The target is a NADAR family protein from Streptomyces.

Target sequence: MEDVVYPSVAHAYWALSVTQPEVRSAIATAGTAAAAGELAAKTARREGWDHIRLAVMTSLLRAKYDQHPELAGILLATGNSTLVYDDLNSAFWGDNGGRGRNWTGRLLELVRSDIHMAQSVVPGL

Starting minibinder sequence: MKVYYTSEENFEKFVEAFEKYLRSKGYEVKSIEGRDENGNPKVTIKYDDKGNEVTIYADDDKTSIPDDFPSD

Backbone model:
Amino acid sequence: MEDVVYPSVAHAYWALSVTQPEVRSAIATAGTAAAAGELAAKTARREGWDHIRLAVMTSLLRAKYDQHPELAGILLATGNSTLVYDDLNSAFWGDNGGRGRNWTGRLLELVRSDIHMAQSVVPGL
Amino acid sequence: MKVYYTSEENFEKFVEAFEKYLRSKGYEVKSIEGRDENGNPKVTIKYDDKGNEVTIYADDDKTSIPDDFPSD
């Protein structure tokens, strides 16, 4: 496992989507999430990326909240509301004006539930 | 400047959680309460002397996600 620290979930996501070490290093030092995505776009995705990207993002989000418990309070403060990644250019990850699949928001709702479960200590888990 | 939307039900807790998060990062937080053009609550959270701020509106049943995430 690489010991590289990424500036954001988006940086980590894009770095995992490519296999060339020099491209992954450039992504890790990109100044913004958008710049990370642009760097990744210049090379091929990891083979089978479309099949695994949902699981990869799930793992990244779970790791983020495990490593940063101070962020859990913000996520829990959203109550039971629908979480929306408000990105008009993203039909898979974003809401795209109500026409997208909003996977980012849906996965954060899952992580919110993970945090509640950990606080409740469900027997047998 | 970042802008977030949430519900009236969650507004107070969401603002408080954001302030707590910013203080945990070492910022001194100053919150300015107000209302939007429709009379709904809003808060602007100023957290450094460089003009950085977050604005939260209580005018959506859904909650917008605050982090940068990938586009398709």
């Amino acid at each position: 496992m690489e010991d590289v620290v990424y500036p954001s979930v988006a940086h980590a996501y894009w770095a995992l989507s490519v296999t060339q070490p020099e491209v992954r290093s450039a992504i890790a030092t990109a100044g913004t999430a958008a710049a990370a995505g642009e760097l990744a776009a210049k090379t091929a995705r990891r083979e089978g990326w479309d099949h695994i990207r949902l699981a990869v993002m799930t793992s990244l989000l779970r790791a983020k909240y495990d490593q940063h418990p101070e962020l859990a309070g913000i996520l829990l403060a959203t109550g039971n509301s629908t979480l929306v990644y408000d990105d008009l250019n993203s039909a898979f990850w974003g809401d795209n004006g109500g026409r997208g699949r909003n996977w980012t928001g849906r996965l954060l709702e899952l992580v919110r539930s993970d945090i509640h479960m950990a606080q409740s200590v469900v027997p047998g888990l | 400047m970042k802008v977030y939307y949430t519900s009236e039900e969650n507004f107070e807790k969401f603002v408080e959680a954001f302030e707590k998060y910013l203080r945990s990062k070492g910022y001194e937080v100053k919150s300015i309460e107000g209302r939007d053009e429709n009379g709904n609550p809003k808060v602007t959270i100023k957290y450094d002397d460089k003009g950085n701020e977050v604005t939260i509106y209580a005018d959506d049943d859904k909650t917008s996600i605050p982090d940068d995430f990938p586009s398709d």

All structures and binding effects described here were predicted by computation, not measured experimentally.

## Candidate 1

The thing to know about T55I/I65A/D67L is that it strengthened the predicted interaction over the starting design. In the binder's C-terminal loop, Ile65 had lain against the target's Leu83, Val84, Tyr85 and Leu108. The smaller Ala65 kept the Tyr85 contact and the backbone hydrogen bond to Val84. Asp67 had only grazed Tyr85, whereas Leu67 met the target's Lys64, and binder Pro66 gained target Ile74. Strand position 55 stayed off the interface. The loop may have settled better, though no single edit could be credited. This candidate became the template, the best design so far and the basis for further edits.

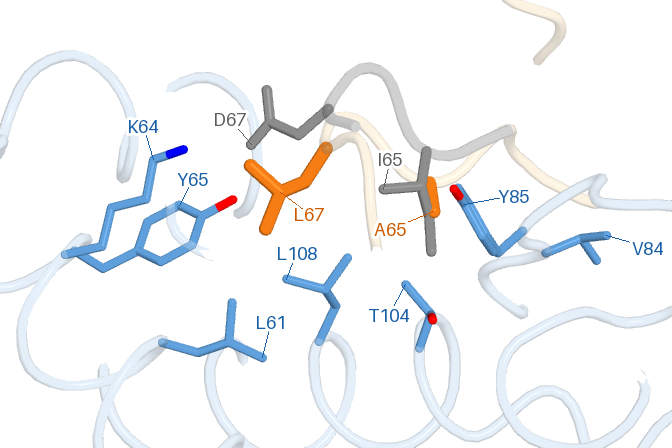
I65A and D67L near target Lys64, Val84 and Tyr85, with old side chains gray, new ones orange and target residues blue. Dashes in these pictures mark polar contacts in a single prediction; the text goes by what most predictions agree on, which may be fewer bonds.

## Candidate 2

Against the template, E37S/A65V/L67D likely lost heavily on binding. The binder could not be placed reliably, leaving its new contacts unknown. Its Glu37 had been off the interface, so the other loop edits were likelier causes: valine added branching beside the backbone bond to target Val84, and aspartate removed the hydrophobic contact with target Lys64.

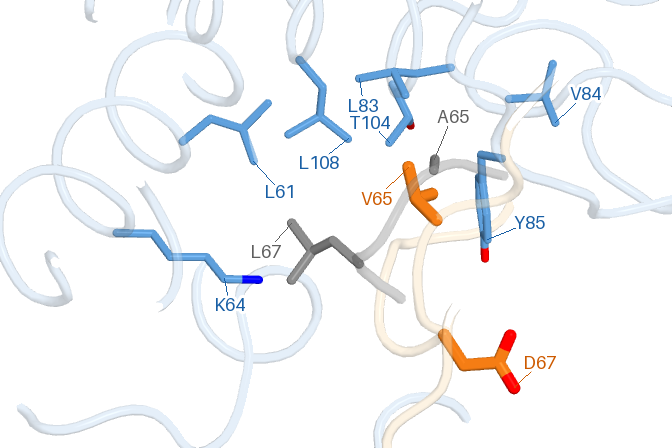
A65V and L67D near target Lys64, Val84 and Tyr85.

## Candidate 3

With P66W/L67F/D68A, predicted affinity fell sharply. No dependable bound arrangement emerged. In the binder's loop, Pro66 had touched target Ile74, Leu67 had touched Lys64, and Asp68 had only brushed Tyr85. Adjacent aromatic rings may have been too bulky, and losing proline may have loosened the loop.

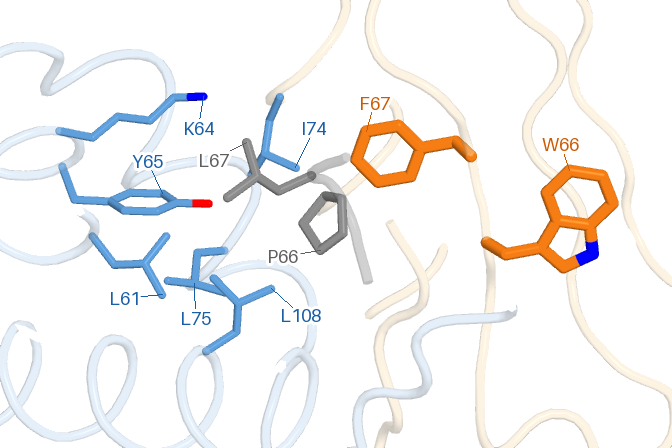
L67F and P66W overlaid on the template's pose, near target Lys64 and Ile74.

## Candidate 4

Modeling suggested that, upon F14W/F18M/P70Y, the binder lost much of its affinity. Its placement became uncertain. Phe14 and Phe18, on its first helix, had covered the target's Ile74, Ala77 and Thr78, while its loop residue Pro70 had nestled against target Ala10, Tyr13, Trp14 and Met57. Reshaping either patch could have spoiled the fit.

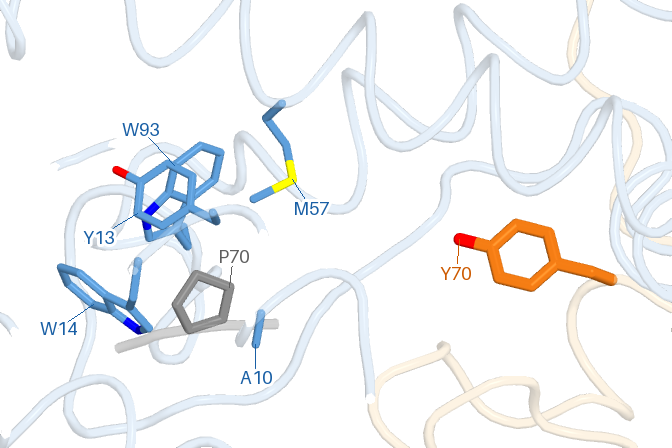
P70Y overlaid on the template's pose, near target Tyr13, Trp14 and Met57.

## Candidate 5

E16K/K46E left the binder much weaker in the predictions. Neither helix position 16 nor strand position 46 touched the target steadily, before or after these charge reversals. Binder Asn10 lost its contact with target Thr78, but that hardly explained so large a drop.

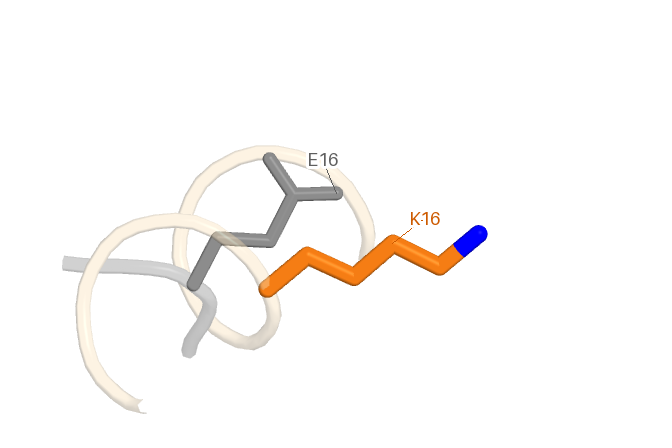
E16K, with the template overlaid on the candidate's pose and no target residue close enough to draw.

## Candidate 6

Here L22F/D49K raised predicted binding. Binder positions 22, in the first helix, and 49, in a loop, stayed off the interface, so the contacts did not explain the gain. Binder Asn10 again lost target Thr78, suggesting that this contact was dispensable. The candidate became the template.

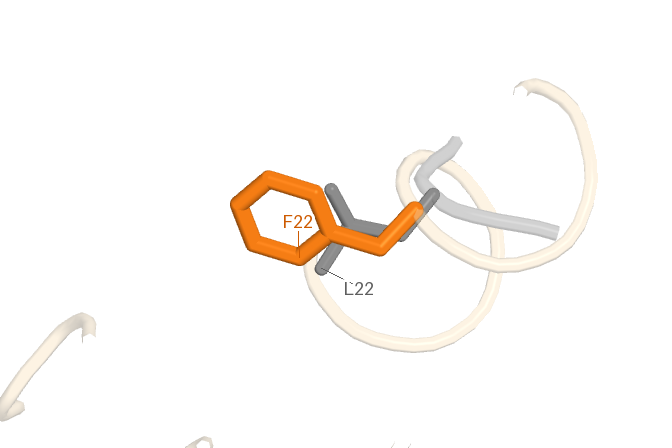
L22F, with no target residue close enough to draw.

## Candidate 7

The thing to know about K13M/L67K is that it greatly weakened the predicted interaction. The complex had no trustworthy geometry. The binder's helical Lys13 had only skimmed target Ala77, but its Leu67 had rested against target Lys64 and Leu108. A positive charge beside another lysine and a hydrophobic residue was a plausible culprit.

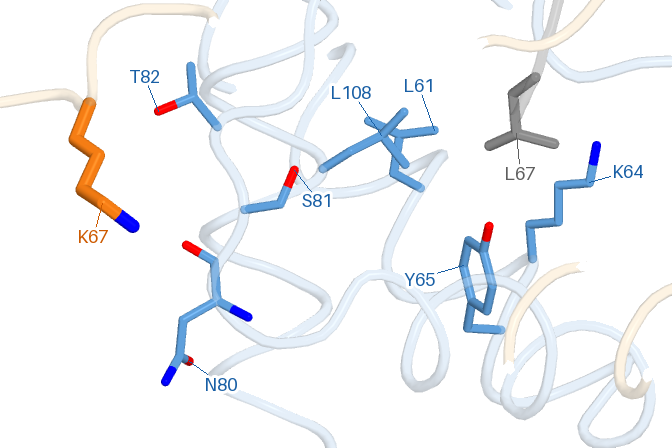
L67K overlaid on the template's pose, near target Lys64 and Leu108.

## Candidate 8

Against the template, S24K/N38D/P70L likely lost by a wide margin on binding. The binder shifted, and its Leu70 kept none of proline's contacts with target Ala10, Tyr13, Trp14 and Met57. On the binder's helix, Lys24 formed a salt bridge to target Glu70, which serine had scarcely reached, but Lys25 lost its own. Loop position 38 stayed clear. One bridge thus replaced another while a hydrophobic contact disappeared, which may account for the loss.

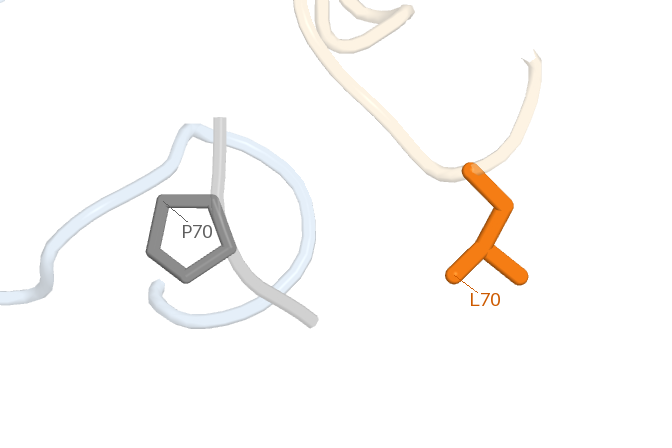
P70L, with the template overlaid on the candidate's pose and no target residue close enough to draw.

## Candidate 9

With F14L/A65K/P70L, predicted affinity dropped steeply. No convincing binding mode was found. The binder gave up the Phe14 ring against target Ala77 and Thr78, the compact Ala65 beside target Tyr85, and Pro70 again. Any of these changes could have been responsible.

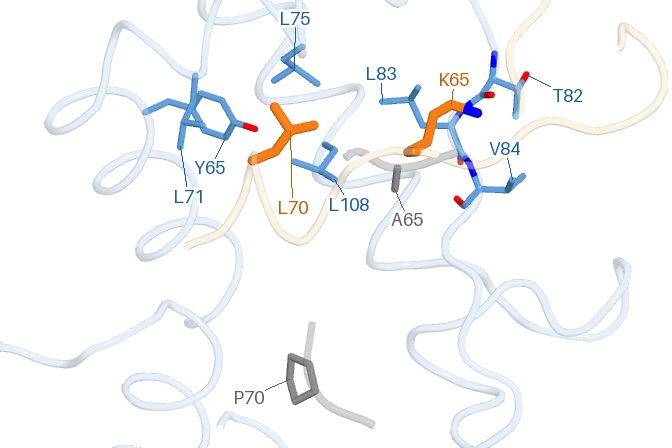
P70L and A65K overlaid on the template's pose, with target Leu71, Leu83 and Val84.

## Candidate 10

Modeling suggested that, upon T6I/E9K/F18W, the binder gained affinity. On its first strand, Ile6 reached target Thr78, which threonine had not steadily touched. On its helix, Trp18 kept phenylalanine's contact with target Ile74, and position 9 stayed off the interface. Binder Phe69 gained target Lys64, while binder Thr63 lost a hydrogen bond to Ser81. Broader hydrophobic coverage of the target helix may have outweighed that loss. This candidate became the template.

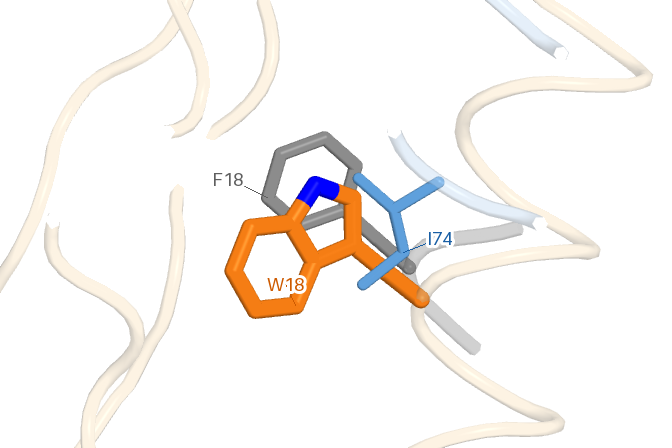
F18W beside target Ile74.

## Candidate 11

A17I/Y21H/K25Q left the binder far weaker by prediction. All three edits lay on its first helix. Ile17 added target Gly73 to alanine's contact with Ile74. However, His21 kept only Ile74 where tyrosine had also spanned Glu70 and Leu71, and neutral Gln25 lost lysine's salt bridge to Glu70. Those losses probably dominated.

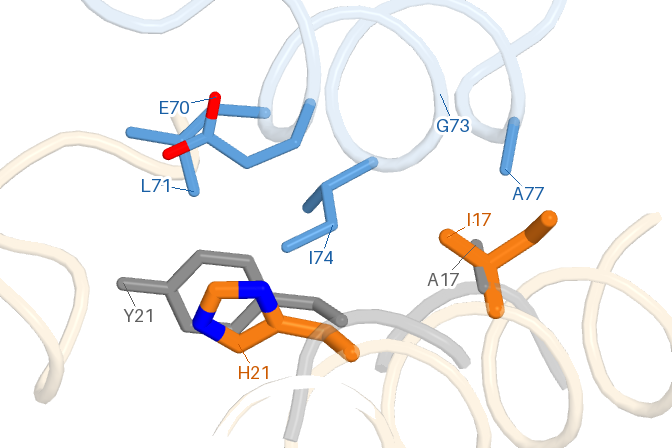
Y21H and A17I near target Glu70, Leu71, Gly73 and Ile74.

## Candidate 12

Here T63K/A65K/L67V lowered predicted binding substantially. The binder moved, and its Ser64 took over the backbone pairing with target Val84 that Thr63 and Ala65 had supplied. Lys63 left threonine's site against target Thr78, Ser81 and Leu83 for Thr82 and Val84, and Val67 traded target Tyr85 for Ile74. Lys65 formed a salt bridge to target Asp86 as binder Lys62 lost one. The long lysines may have pushed the loop out of register.

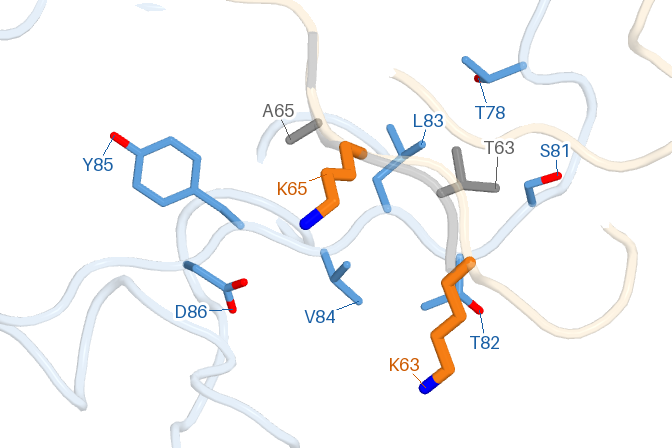
T63K and A65K near target Thr82, Val84 and Asp86.

## Candidate 13

The thing to know about N10V/S64T/P66I is that it markedly weakened the predicted interaction. In the binder's loop, Pro66 had touched target Ile74, Leu75 and Thr78, but Ile66 kept only Ile74. Position 64 remained marginal, and helical Val10 met Thr78 more firmly than asparagine had. Binder Ala65 gained contacts, but Lys62 lost target Val84 and Asp86, and Thr63 lost Thr78. Proline's rigid ring may have been holding this stretch in shape.

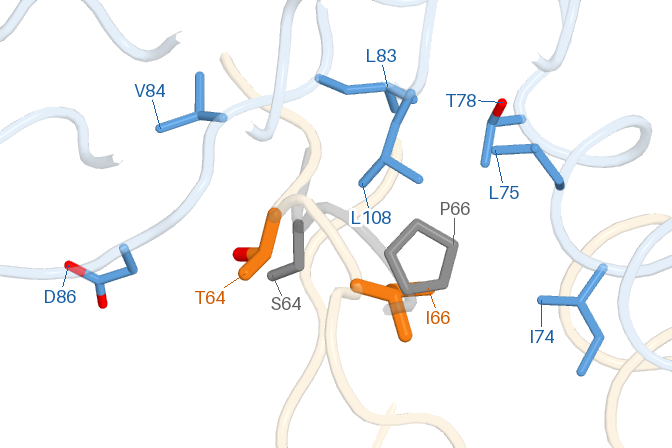
P66I and S64T near target Ile74, Leu75, Thr78 and Val84.

## Candidate 14

Against the template, Y21A/K62V/L67F likely lost badly on binding. The binder's position could not be established. Alanine removed the helix's aromatic cover over target Glu70, Leu71 and Ile74, valine removed the loop's charge opposite target Asp86, and phenylalanine enlarged the residue beside target Tyr85. Each was a plausible cost.

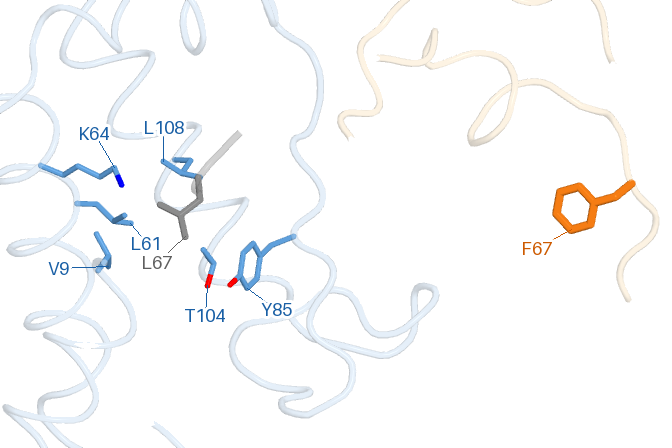
L67F overlaid on the template's pose, near target Lys64, Tyr85 and Leu108.

## Candidate 15

With T63H/A65L/L67Q, predicted affinity fell a long way. The binder shifted, although its loop kept the backbone pairing with target Val84. Leu65 reached target Leu108, and binder Asn10 and Phe69 gained hydrogen bonds. But His63 lost threonine's contact with target Thr78, and polar Gln67 only grazed Tyr85. Binder Pro66 also left target Ile74 and Leu75, and Lys62 lost its salt bridge. The new contacts apparently could not compensate.

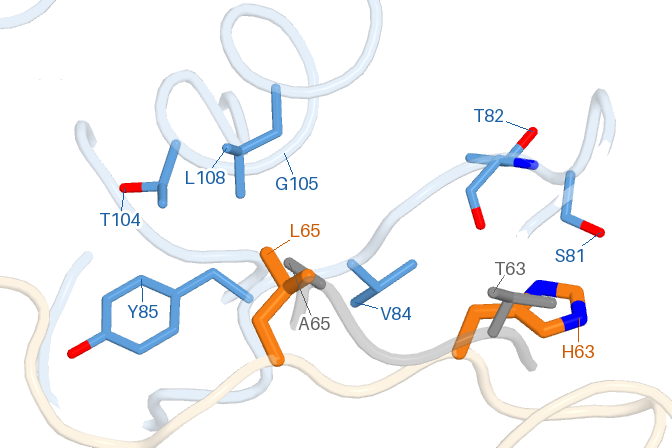
A65L and T63H near target Ser81, Val84, Tyr85 and Leu108.

## Candidate 16

Modeling suggested that, upon D60K/A65K/L67I, the binder lost a great deal of affinity. It sat differently, and its Lys65 lacked alanine's backbone bond to target Val84 and contact with Tyr85. Ile67 moved from Tyr85 to Leu83, while loop position 60 stayed clear. Binder Lys62 lost its bridge to target Asp86, and Thr63 lost Thr78 and Ser81. As in candidate 12, lysine at 65 accompanied a displaced loop, though it was never tried alone.

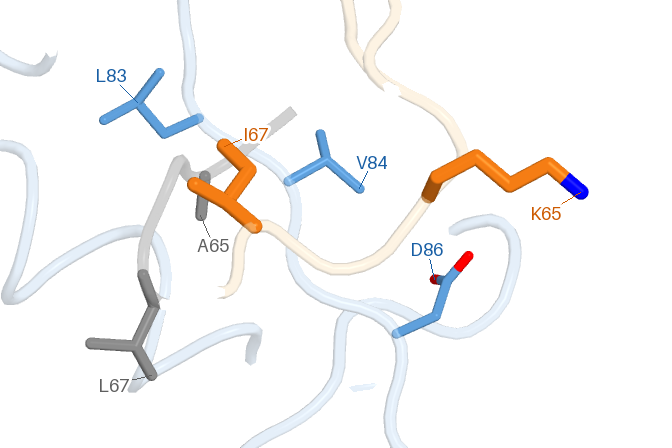
L67I and A65K near target Leu83, Val84 and Asp86, with the template overlaid on the candidate's pose.

## The best design

Candidate 10 was the best overall, with a confidently modeled interface and far stronger predicted binding than the start. It carried T6I/E9K/F18W/L22F/D49K/T55I/I65A/D67L.

Final sequence: MKVYYISEKNFEKFVEAWEKYFRSKGYEVKSIEGRDENGNPKVTIKYDKKGNEVIIYADDDKTSAPLDFPSD

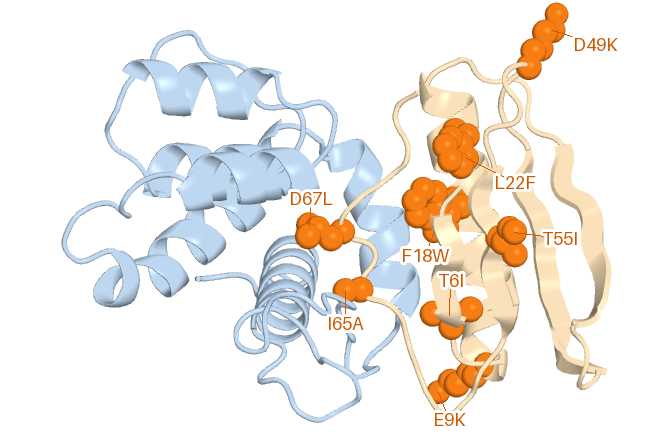
The final complex, with the target pale blue, the binder pale orange and side chains that differ from the start as orange spheres.

## What the target wants

The predictions favored hydrophobic cover on the target helix around Ile74 and Thr78, supplied by binder Ile6, Phe14, Ala17, Trp18 and Tyr21. They also favored positive charges opposite target Glu70 and Asp86, from binder Lys25 and Lys62.

In the binder's loop, they favored compact Thr63 and Ala65, pairing through their backbones with target Val84. Beyond these came a rigid Pro66 against target Ile74, Leu75 and Thr78, Leu67 against Tyr85, and aromatic Phe69 against Lys64 and Leu71. Pro70 had no steady contact in the final model, but every candidate replacing it fared much worse.

The predictions argued against enlarging binder positions 63 or 65, replacing Pro66 or Leu67, shrinking Tyr21, or adding a salt bridge at the expense of an existing one. Because edits always came in groups, and some outcomes had no explanation at the interface, these preferences remain inferences.